Q: The target is a carrier domain-containing protein from Actinomycetes: MQTTLQEEIRTFVLTTITDDMNHPLDTDEVTDDTTLGSSGIDLDSLSLIELTMRLERRFGVKFQDADIEPVGAMKLGDLVSDVIGRGATA

The starting nanobody, numbered sequentially like the target, is: QLQLVESGGGLVQAGGSMRLSCAASGTIDGMIIGWHRQAPGKQRELVAKIFLGLTNYDDSVKGRFTISRDNTKNTVYLQMNSLKVEDTAVYYCAAEDLLGNFEEYWGQGTQVTVSS

Predicted structure:
Amino acid sequence: MQTTLQEEIRTFVLTTITDDMNHPLDTDEVTDDTTLGSSGIDLDSLSLIELTMRLERRFGVKFQDADIEPVGAMKLGDLVSDVIGRGATA
Amino acid sequence: QLQLVESGGGLVQAGGSMRLSCAASGTIDGMIIGWHRQAPGKQRELVAKIFLGLTNYDDSVKGRFTISRDNTKNTVYLQMNSLKVEDTAVYYCAAEDLLGNFEEYWGQGTQVTVSS
């Protein structure tokens, strides 16, 4: 079974939040409609910066400073699509 | 390459205060710095982290512990107030280079013992 780039990014986001960032999260309760910020996963500003920097490293994408805060308003599925749109590679 | 040295641990009575220091051998600019702790028989857990003046705390220590950095030094502090027996652990300083290669650096730890 092939793993899509979307699946790779989604898995990376969730494991990074739980394992590298030590953010409490029940990944079984997360869907593509779950927001990253206070209405969902509840990532704060430090966590959004940390997550975006790790995405840059893993997938070869770039977030400008102004791009980071809006991530908190995104749904998980929207973030995955945004990362692909920035030119992500596996 | 980067070395981290914790200090300030020891024995303290419950309700007391203690300040831990983490001295780095080089610049910690661009690094996320965290305090972790490991109690006997338990997994290591994050206590607090700091990056670019932003802080994050585990719920068990909020309002009691404060992480801070001296902007003129390569030193990070953990001020621990209202200590509980449950805070007894080896406390580790850790750094991760978020602007570079994501290398992790760990100190050797300092024992904090809170007696009732």

A: All structures and outcomes here are computed rather than measured, by predicting each complex and scoring its interface.

Q: What does L to G at binder position 98 do?

A: L98, in CDR3, rests against the target's E50 and M53. The variant is predicted to bind far worse, and no reliable pose emerges. Glycine probably leaves a gap against the target's helix and loosens the loop.

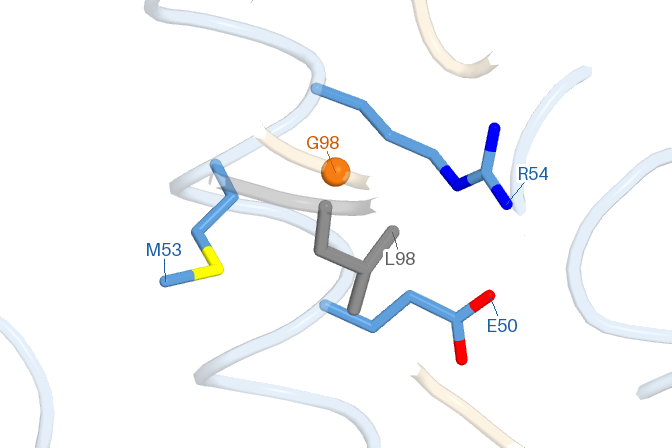
L to G at position 98, laid onto the earlier pose, with the old side chain gray, the new residue orange and target E50, M53 and R54 blue. In every panel, a dashed line is a polar contact in that particular model; the discussion ignores those that don't recur across predictions.

Q: And T to L at position 55?

A: T55, in CDR2, only grazes target D44 and L46. The substitution is predicted to impair binding. Leucine grazes the same residues, so the contacts do not explain the loss.

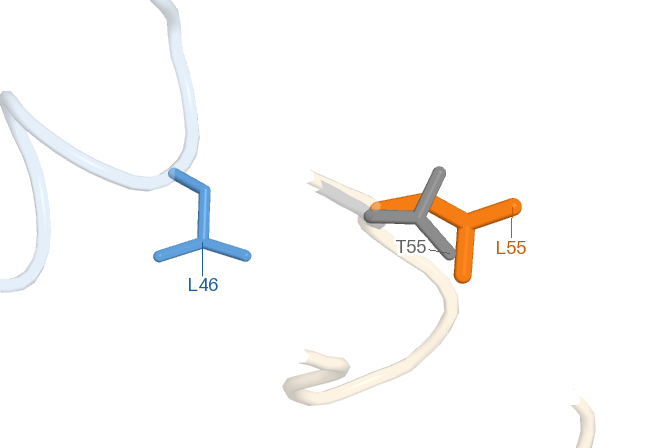
T to L at position 55, with target L46.

Q: What about K to V at position 49?

A: K49, in CDR2, forms a salt bridge with target E50, lies against target L46 and hydrogen-bonds to the backbone of target M21. Valine is expected to reduce affinity greatly. The binder cannot be placed with confidence, plausibly because a short, uncharged side chain supplies neither polar interaction.

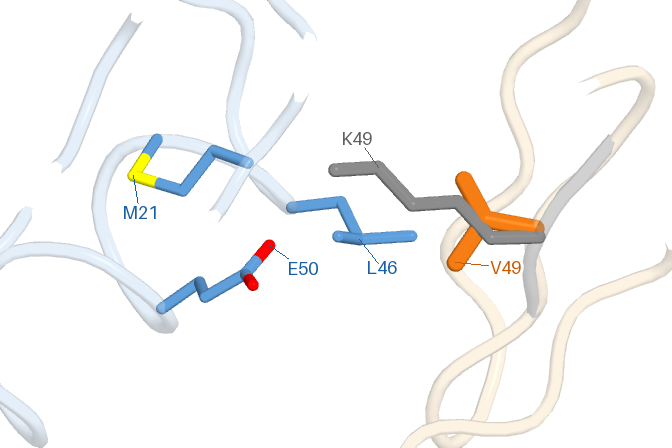
K to V at position 49, laid onto the earlier pose, with target M21, L46 and E50.

Q: Suppose I to F at position 50 comes with E to I at position 96?

A: The binder's I50, in CDR2, skims target L46. Its E96, in CDR3, forms a salt bridge with target R54 but sits near the like-charged target E50. The pair is predicted to be harmless, without gain, so the running best stays. I96 hardly reaches R54, while binder I32 now meets E50. Relief from repulsion may offset the lost bridge.

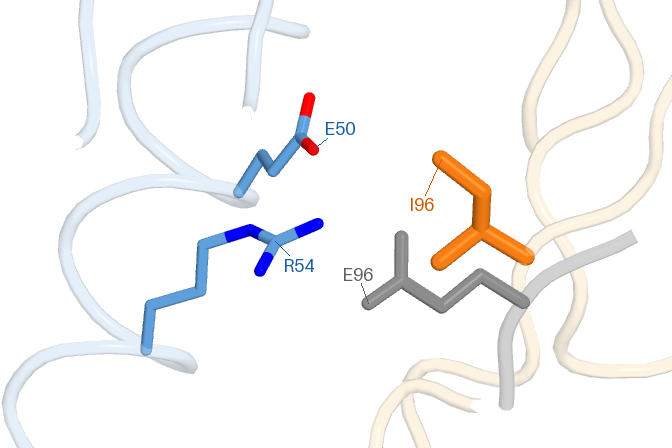
E to I at position 96, with target E50 and R54.

Q: How about L to V at position 54 with N to Y at position 101?

A: L54, in CDR2, leans on target S45 and L46, and the backbone of N101, in CDR3, hydrogen-bonds to target R57. This variant is far inferior by the score and has no dependable pose. Valine may be too short, or tyrosine may disturb CDR3, but their effects cannot be separated.

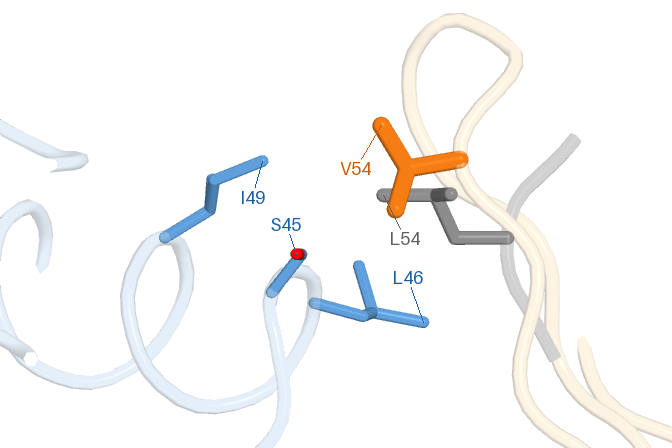
L to V at position 54, with target S45, L46 and I49.

Q: And E to D at position 96 with G to W at position 100?

A: E96 pairs with target R54, and the backbone of G100 hydrogen-bonds to target R57. The combination is predicted to be harmful. D96 keeps both the salt bridge and the repulsion from target E50, while W100 makes no lasting contact. Binder I32 gains contact with E50, and binder L98 with R54. Bulky tryptophan may distort the loop, though the shorter acid could also contribute.

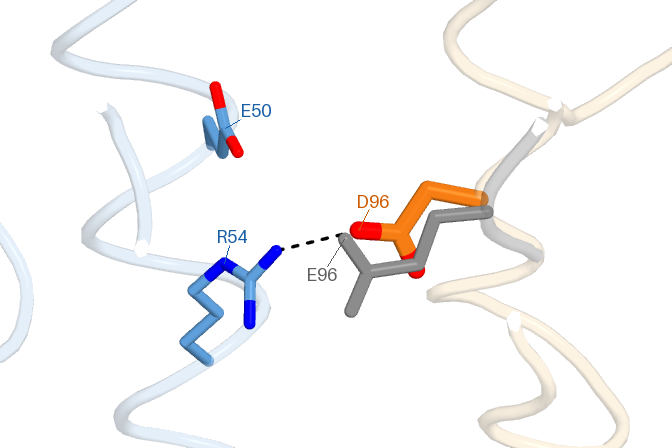
E to D at position 96, with target E50 and R54.

Q: What if K to V at position 49 is paired with N to R at position 56?

A: K49 engages target M21, L46 and E50, and N56, also in CDR2, hydrogen-bonds to target D44. The variant is predicted to bind far worse, with no trustworthy pose. Valine alone does likewise, so arginine evidently fails to rescue it, but its own effect is unclear.

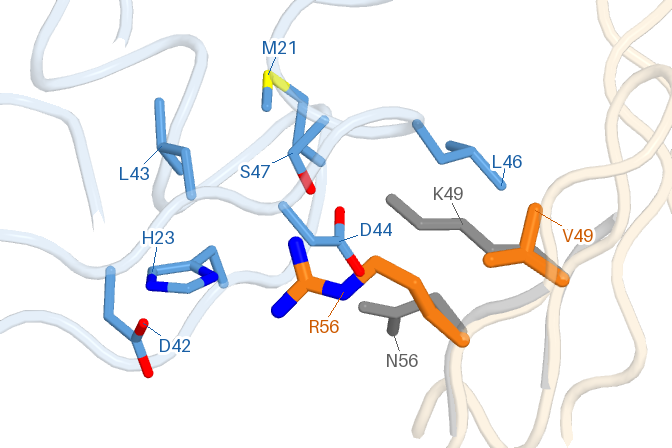
K to V at position 49 and N to R at position 56, laid onto the earlier pose, with target residues including M21, D44 and L46.

Q: What comes of F to E at position 51 with T to H at position 55?

A: F51, in CDR2, covers target L46, I49 and M53, while T55 brushes target D44 and L46. These substitutions are predicted to impair binding severely, leaving the pose uncertain. Putting a charge on that hydrophobic patch is a likely cause, although histidine may share the blame.

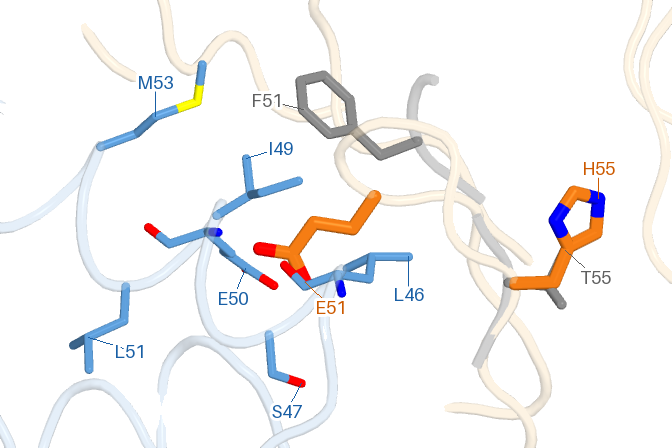
F to E at position 51 and T to H at position 55, laid onto the earlier pose, with target residues including L46, I49 and M53.

Q: And I to L at position 32?

A: I32, in CDR1, makes only glancing contact with target L46 and E50. Leucine is predicted to improve binding, and this variant becomes the running best. L32 settles against E50, though binder F51 loses contact with target M53. Moving the branch point farther from the backbone probably lets a side chain of the same size fit more closely.

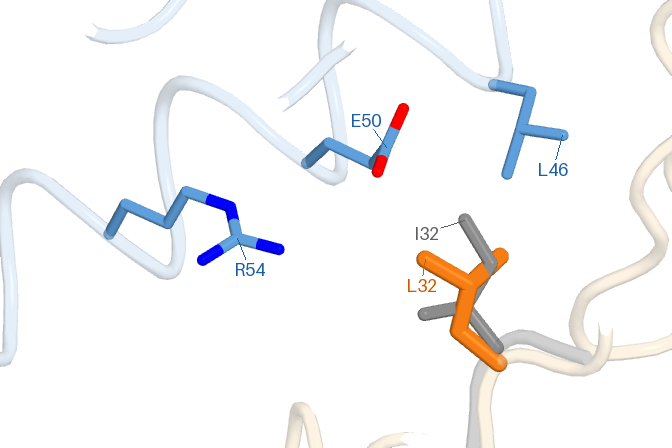
I to L at position 32, with target L46, E50 and R54.

Q: From there, what does L to H at position 32 do?

A: L32 sits against target E50. With histidine the design is predicted to bind worse, so leucine stays. The binder adopts a different pose, in which H32 hydrogen-bonds to the side chain and backbone of target S81. A polar ring may suit the original site less well than an aliphatic chain.

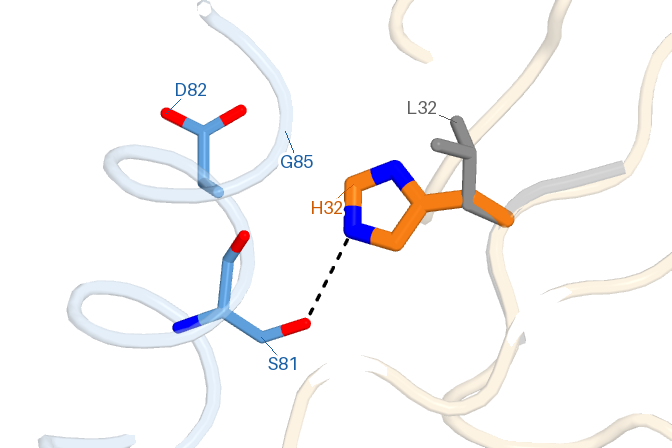
L to H at position 32, with the old binder laid onto the new pose beside target S81, D82 and G85.

Q: What about M to A at position 31?

A: M31, in CDR1, has no consistent contact with the target. Alanine is expected to reduce affinity. It makes no steady contact either, but binder L98 loses its contact with target E50 while binder F51 regains target M53. The effect may be indirect, with a large side chain here supporting the binding loops.

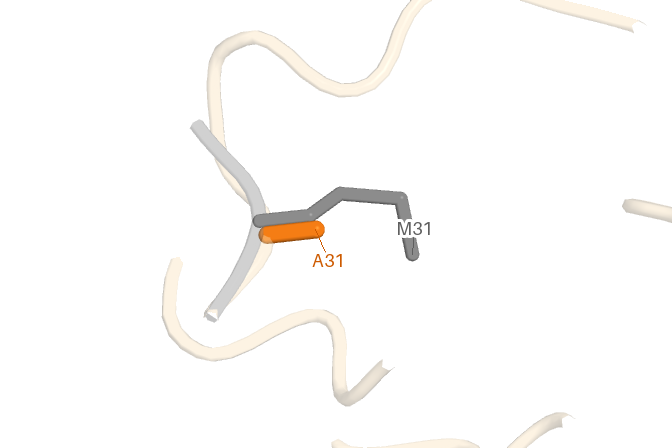
M to A at position 31, with no target residue close enough to draw.

Q: And F to R at position 102?

A: F102, in CDR3, lies across target M53, R54 and R57. The variant is inferior by the score. Of these contacts arginine keeps only R57, whose hydrogen bond shifts from the backbone of binder N101 to that of G100. Repulsion between the two arginines is a likely reason.

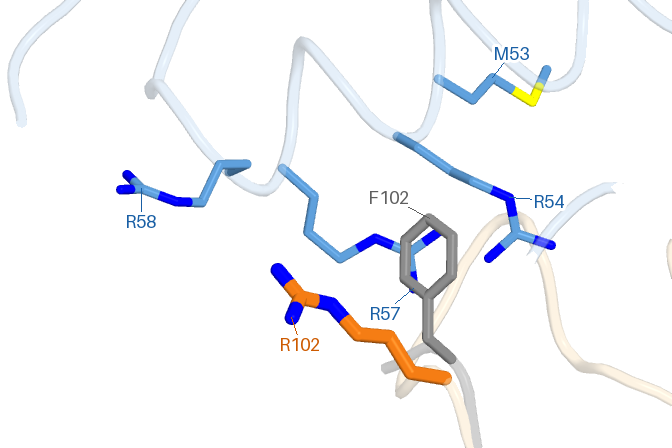
F to R at position 102, with target M53, R54, R57 and R58.

Q: How does L to I at position 32 fare with L to Y at position 54?

A: L32 contacts target E50, and L54 contacts target S45 and L46. The pair is predicted to be very harmful. I32 trades E50 for target L46, Y54 adds target I49 to its contacts, and binder N101 loses its bond to target R57. Undoing the earlier gain probably explains part of the drop, and tyrosine may crowd the site despite touching more of it.

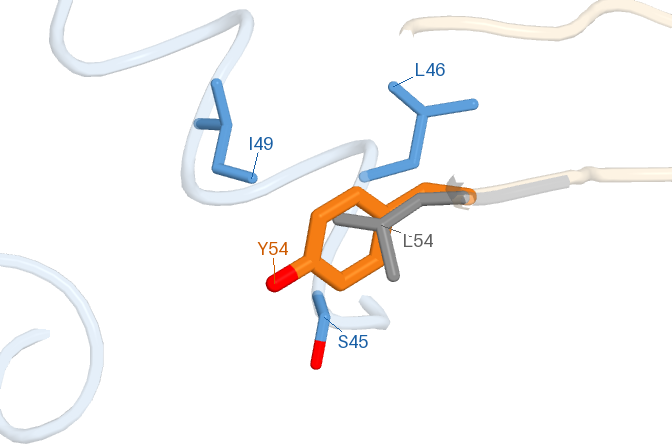
L to Y at position 54, with target S45, L46 and I49.

Q: What about N to T at position 56 with F to G at position 102?

A: N56 hydrogen-bonds to target D44, and F102 spans target M53, R54 and R57. Together the substitutions are expected to enhance affinity, and both join L32 in the running best. T56 keeps the hydrogen bond and also nestles against D44, while G102 scarcely touches R57.

R57 loses its bond to binder N101 but gains a salt bridge with binder E96 and a hydrogen bond to the backbone of binder L98. L32 also reaches target L46. Removing the ring may give R57 room to find better partners, but neither substitution can be credited alone.

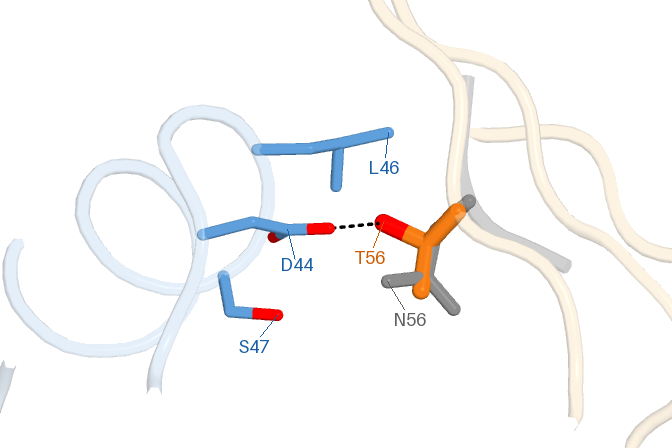
N to T at position 56, with target D44, L46 and S47.

Q: And M to F at position 31?

A: M31 still has no steady partner on the target. Predicted binding is essentially unchanged, and methionine stays. Phenylalanine finds no partner either. Given the loss with alanine, this suggests that hydrophobic bulk matters here more than exact shape.

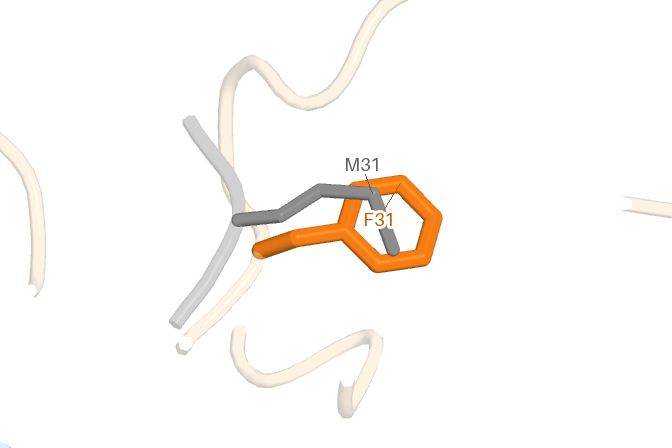
M to F at position 31, with no target residue near enough to show.

Q: What do D to S at position 29 and E to K at position 104 do?

A: Neither D29, in CDR1, nor E104, in CDR3, touches the target consistently. The variant is about level by the score and is not carried forward. The new residues also lack stable contacts, and binder L32 loses target L46. These charges probably lie too far out to matter much.

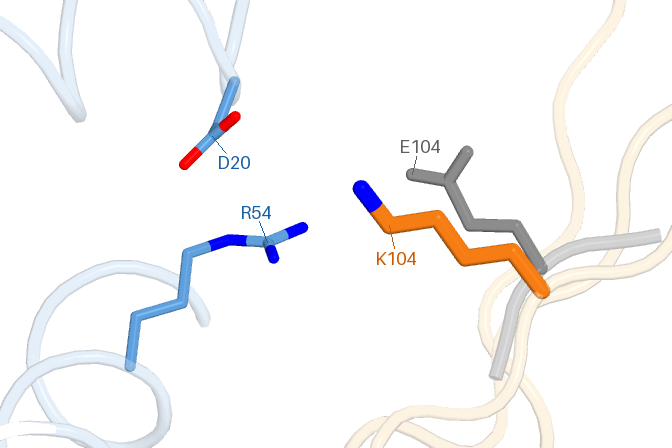
E to K at position 104, with target D20 and R54.

Q: How about L to V at position 98?

A: L98 rests on target E50 and M53, and its backbone bonds to target R57. Valine is predicted to impair binding greatly. It keeps M53 and the backbone bond but loses E50. Binder L32 also loses target L46, while binder F51 regains M53. Since glycine is also costly, leucine's reach appears important.

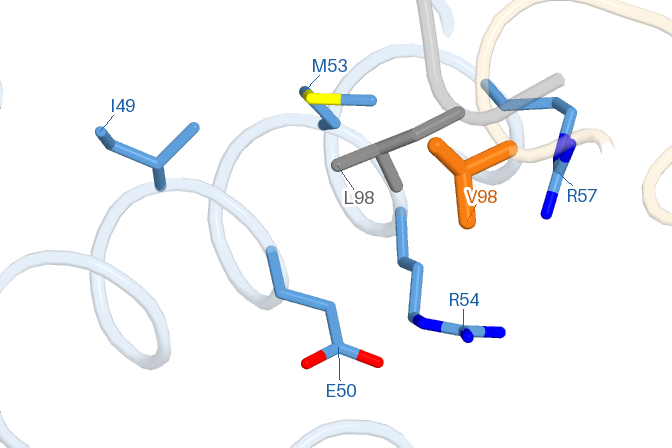
L to V at position 98, with target I49, E50, M53, R54 and R57.

Q: And T to S at position 56 with E to K at position 104?

A: T56 both touches and hydrogen-bonds to target D44, while E104 has no regular partner. The pair is predicted to be harmless but no help, so the running best stands. S56 keeps the hydrogen bond and meets target L46, and K104 skims target D20 and N22.

Binder K49 bonds to target S47 in place of M21, and binder F51 regains target M53. Meanwhile binder L32 loses target L46, binder L54 loses target S45, and binder D59 nears the like-charged target D42. These shifts may roughly cancel.

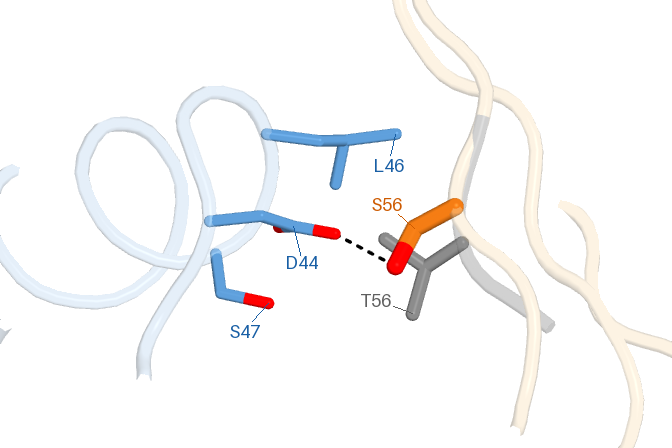
T to S at position 56, with target D44, L46 and S47.

Q: Which design is best overall?

A: It carries I to L at position 32, N to T at position 56 and F to G at position 102. It is predicted to bind far better than the start, with moderate confidence in the modelled interface.

Its sequence is: QLQLVESGGGLVQAGGSMRLSCAASGTIDGMLIGWHRQAPGKQRELVAKIFLGLTTYDDSVKGRFTISRDNTKNTVYLQMNSLKVEDTAVYYCAAEDLLGNGEEYWGQGTQVTVSS

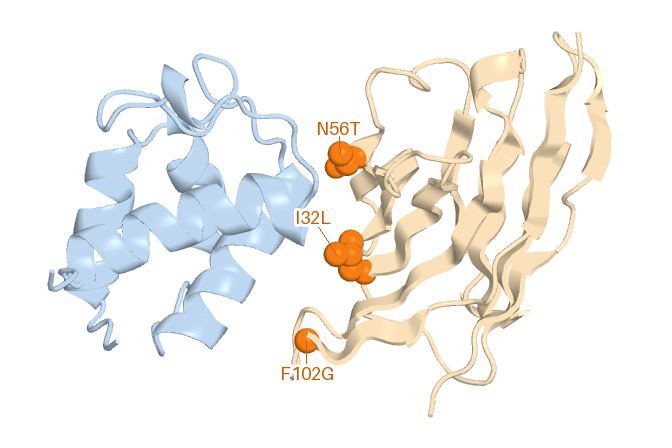
The final complex, with the target pale blue, the binder pale orange and the side chains that differ from the start as orange spheres.

Q: What does this target want from a binder?

A: The predictions favor hydrophobic side chains along the target's helical face, from S45 to M53. The binder's L32, F51, L54, L98 and L99 supply them, and the case for leucine is clearest at positions 32 and 98. The binder's own framework L46 adds a contact with target N22.

Around that patch, they favor lysine at binder position 49 for target E50 and the M21 backbone, and a small hydrogen-bonding residue such as threonine or serine at 56 for target D44. Glycine at 102, favored together with T56, accompanies an arrangement in which binder E96 pairs with both target R54 and R57. Position 31 appears to need hydrophobic bulk despite lacking steady contact.

The predictions argue against shortening binder residue 98, and against valine at 49, histidine at 32, alanine at 31, leucine at 55 and arginine at 102. Glutamate at 51, valine or tyrosine at 54, and large aromatics at 100 or 101 also look unfavorable, though that evidence comes only from paired substitutions.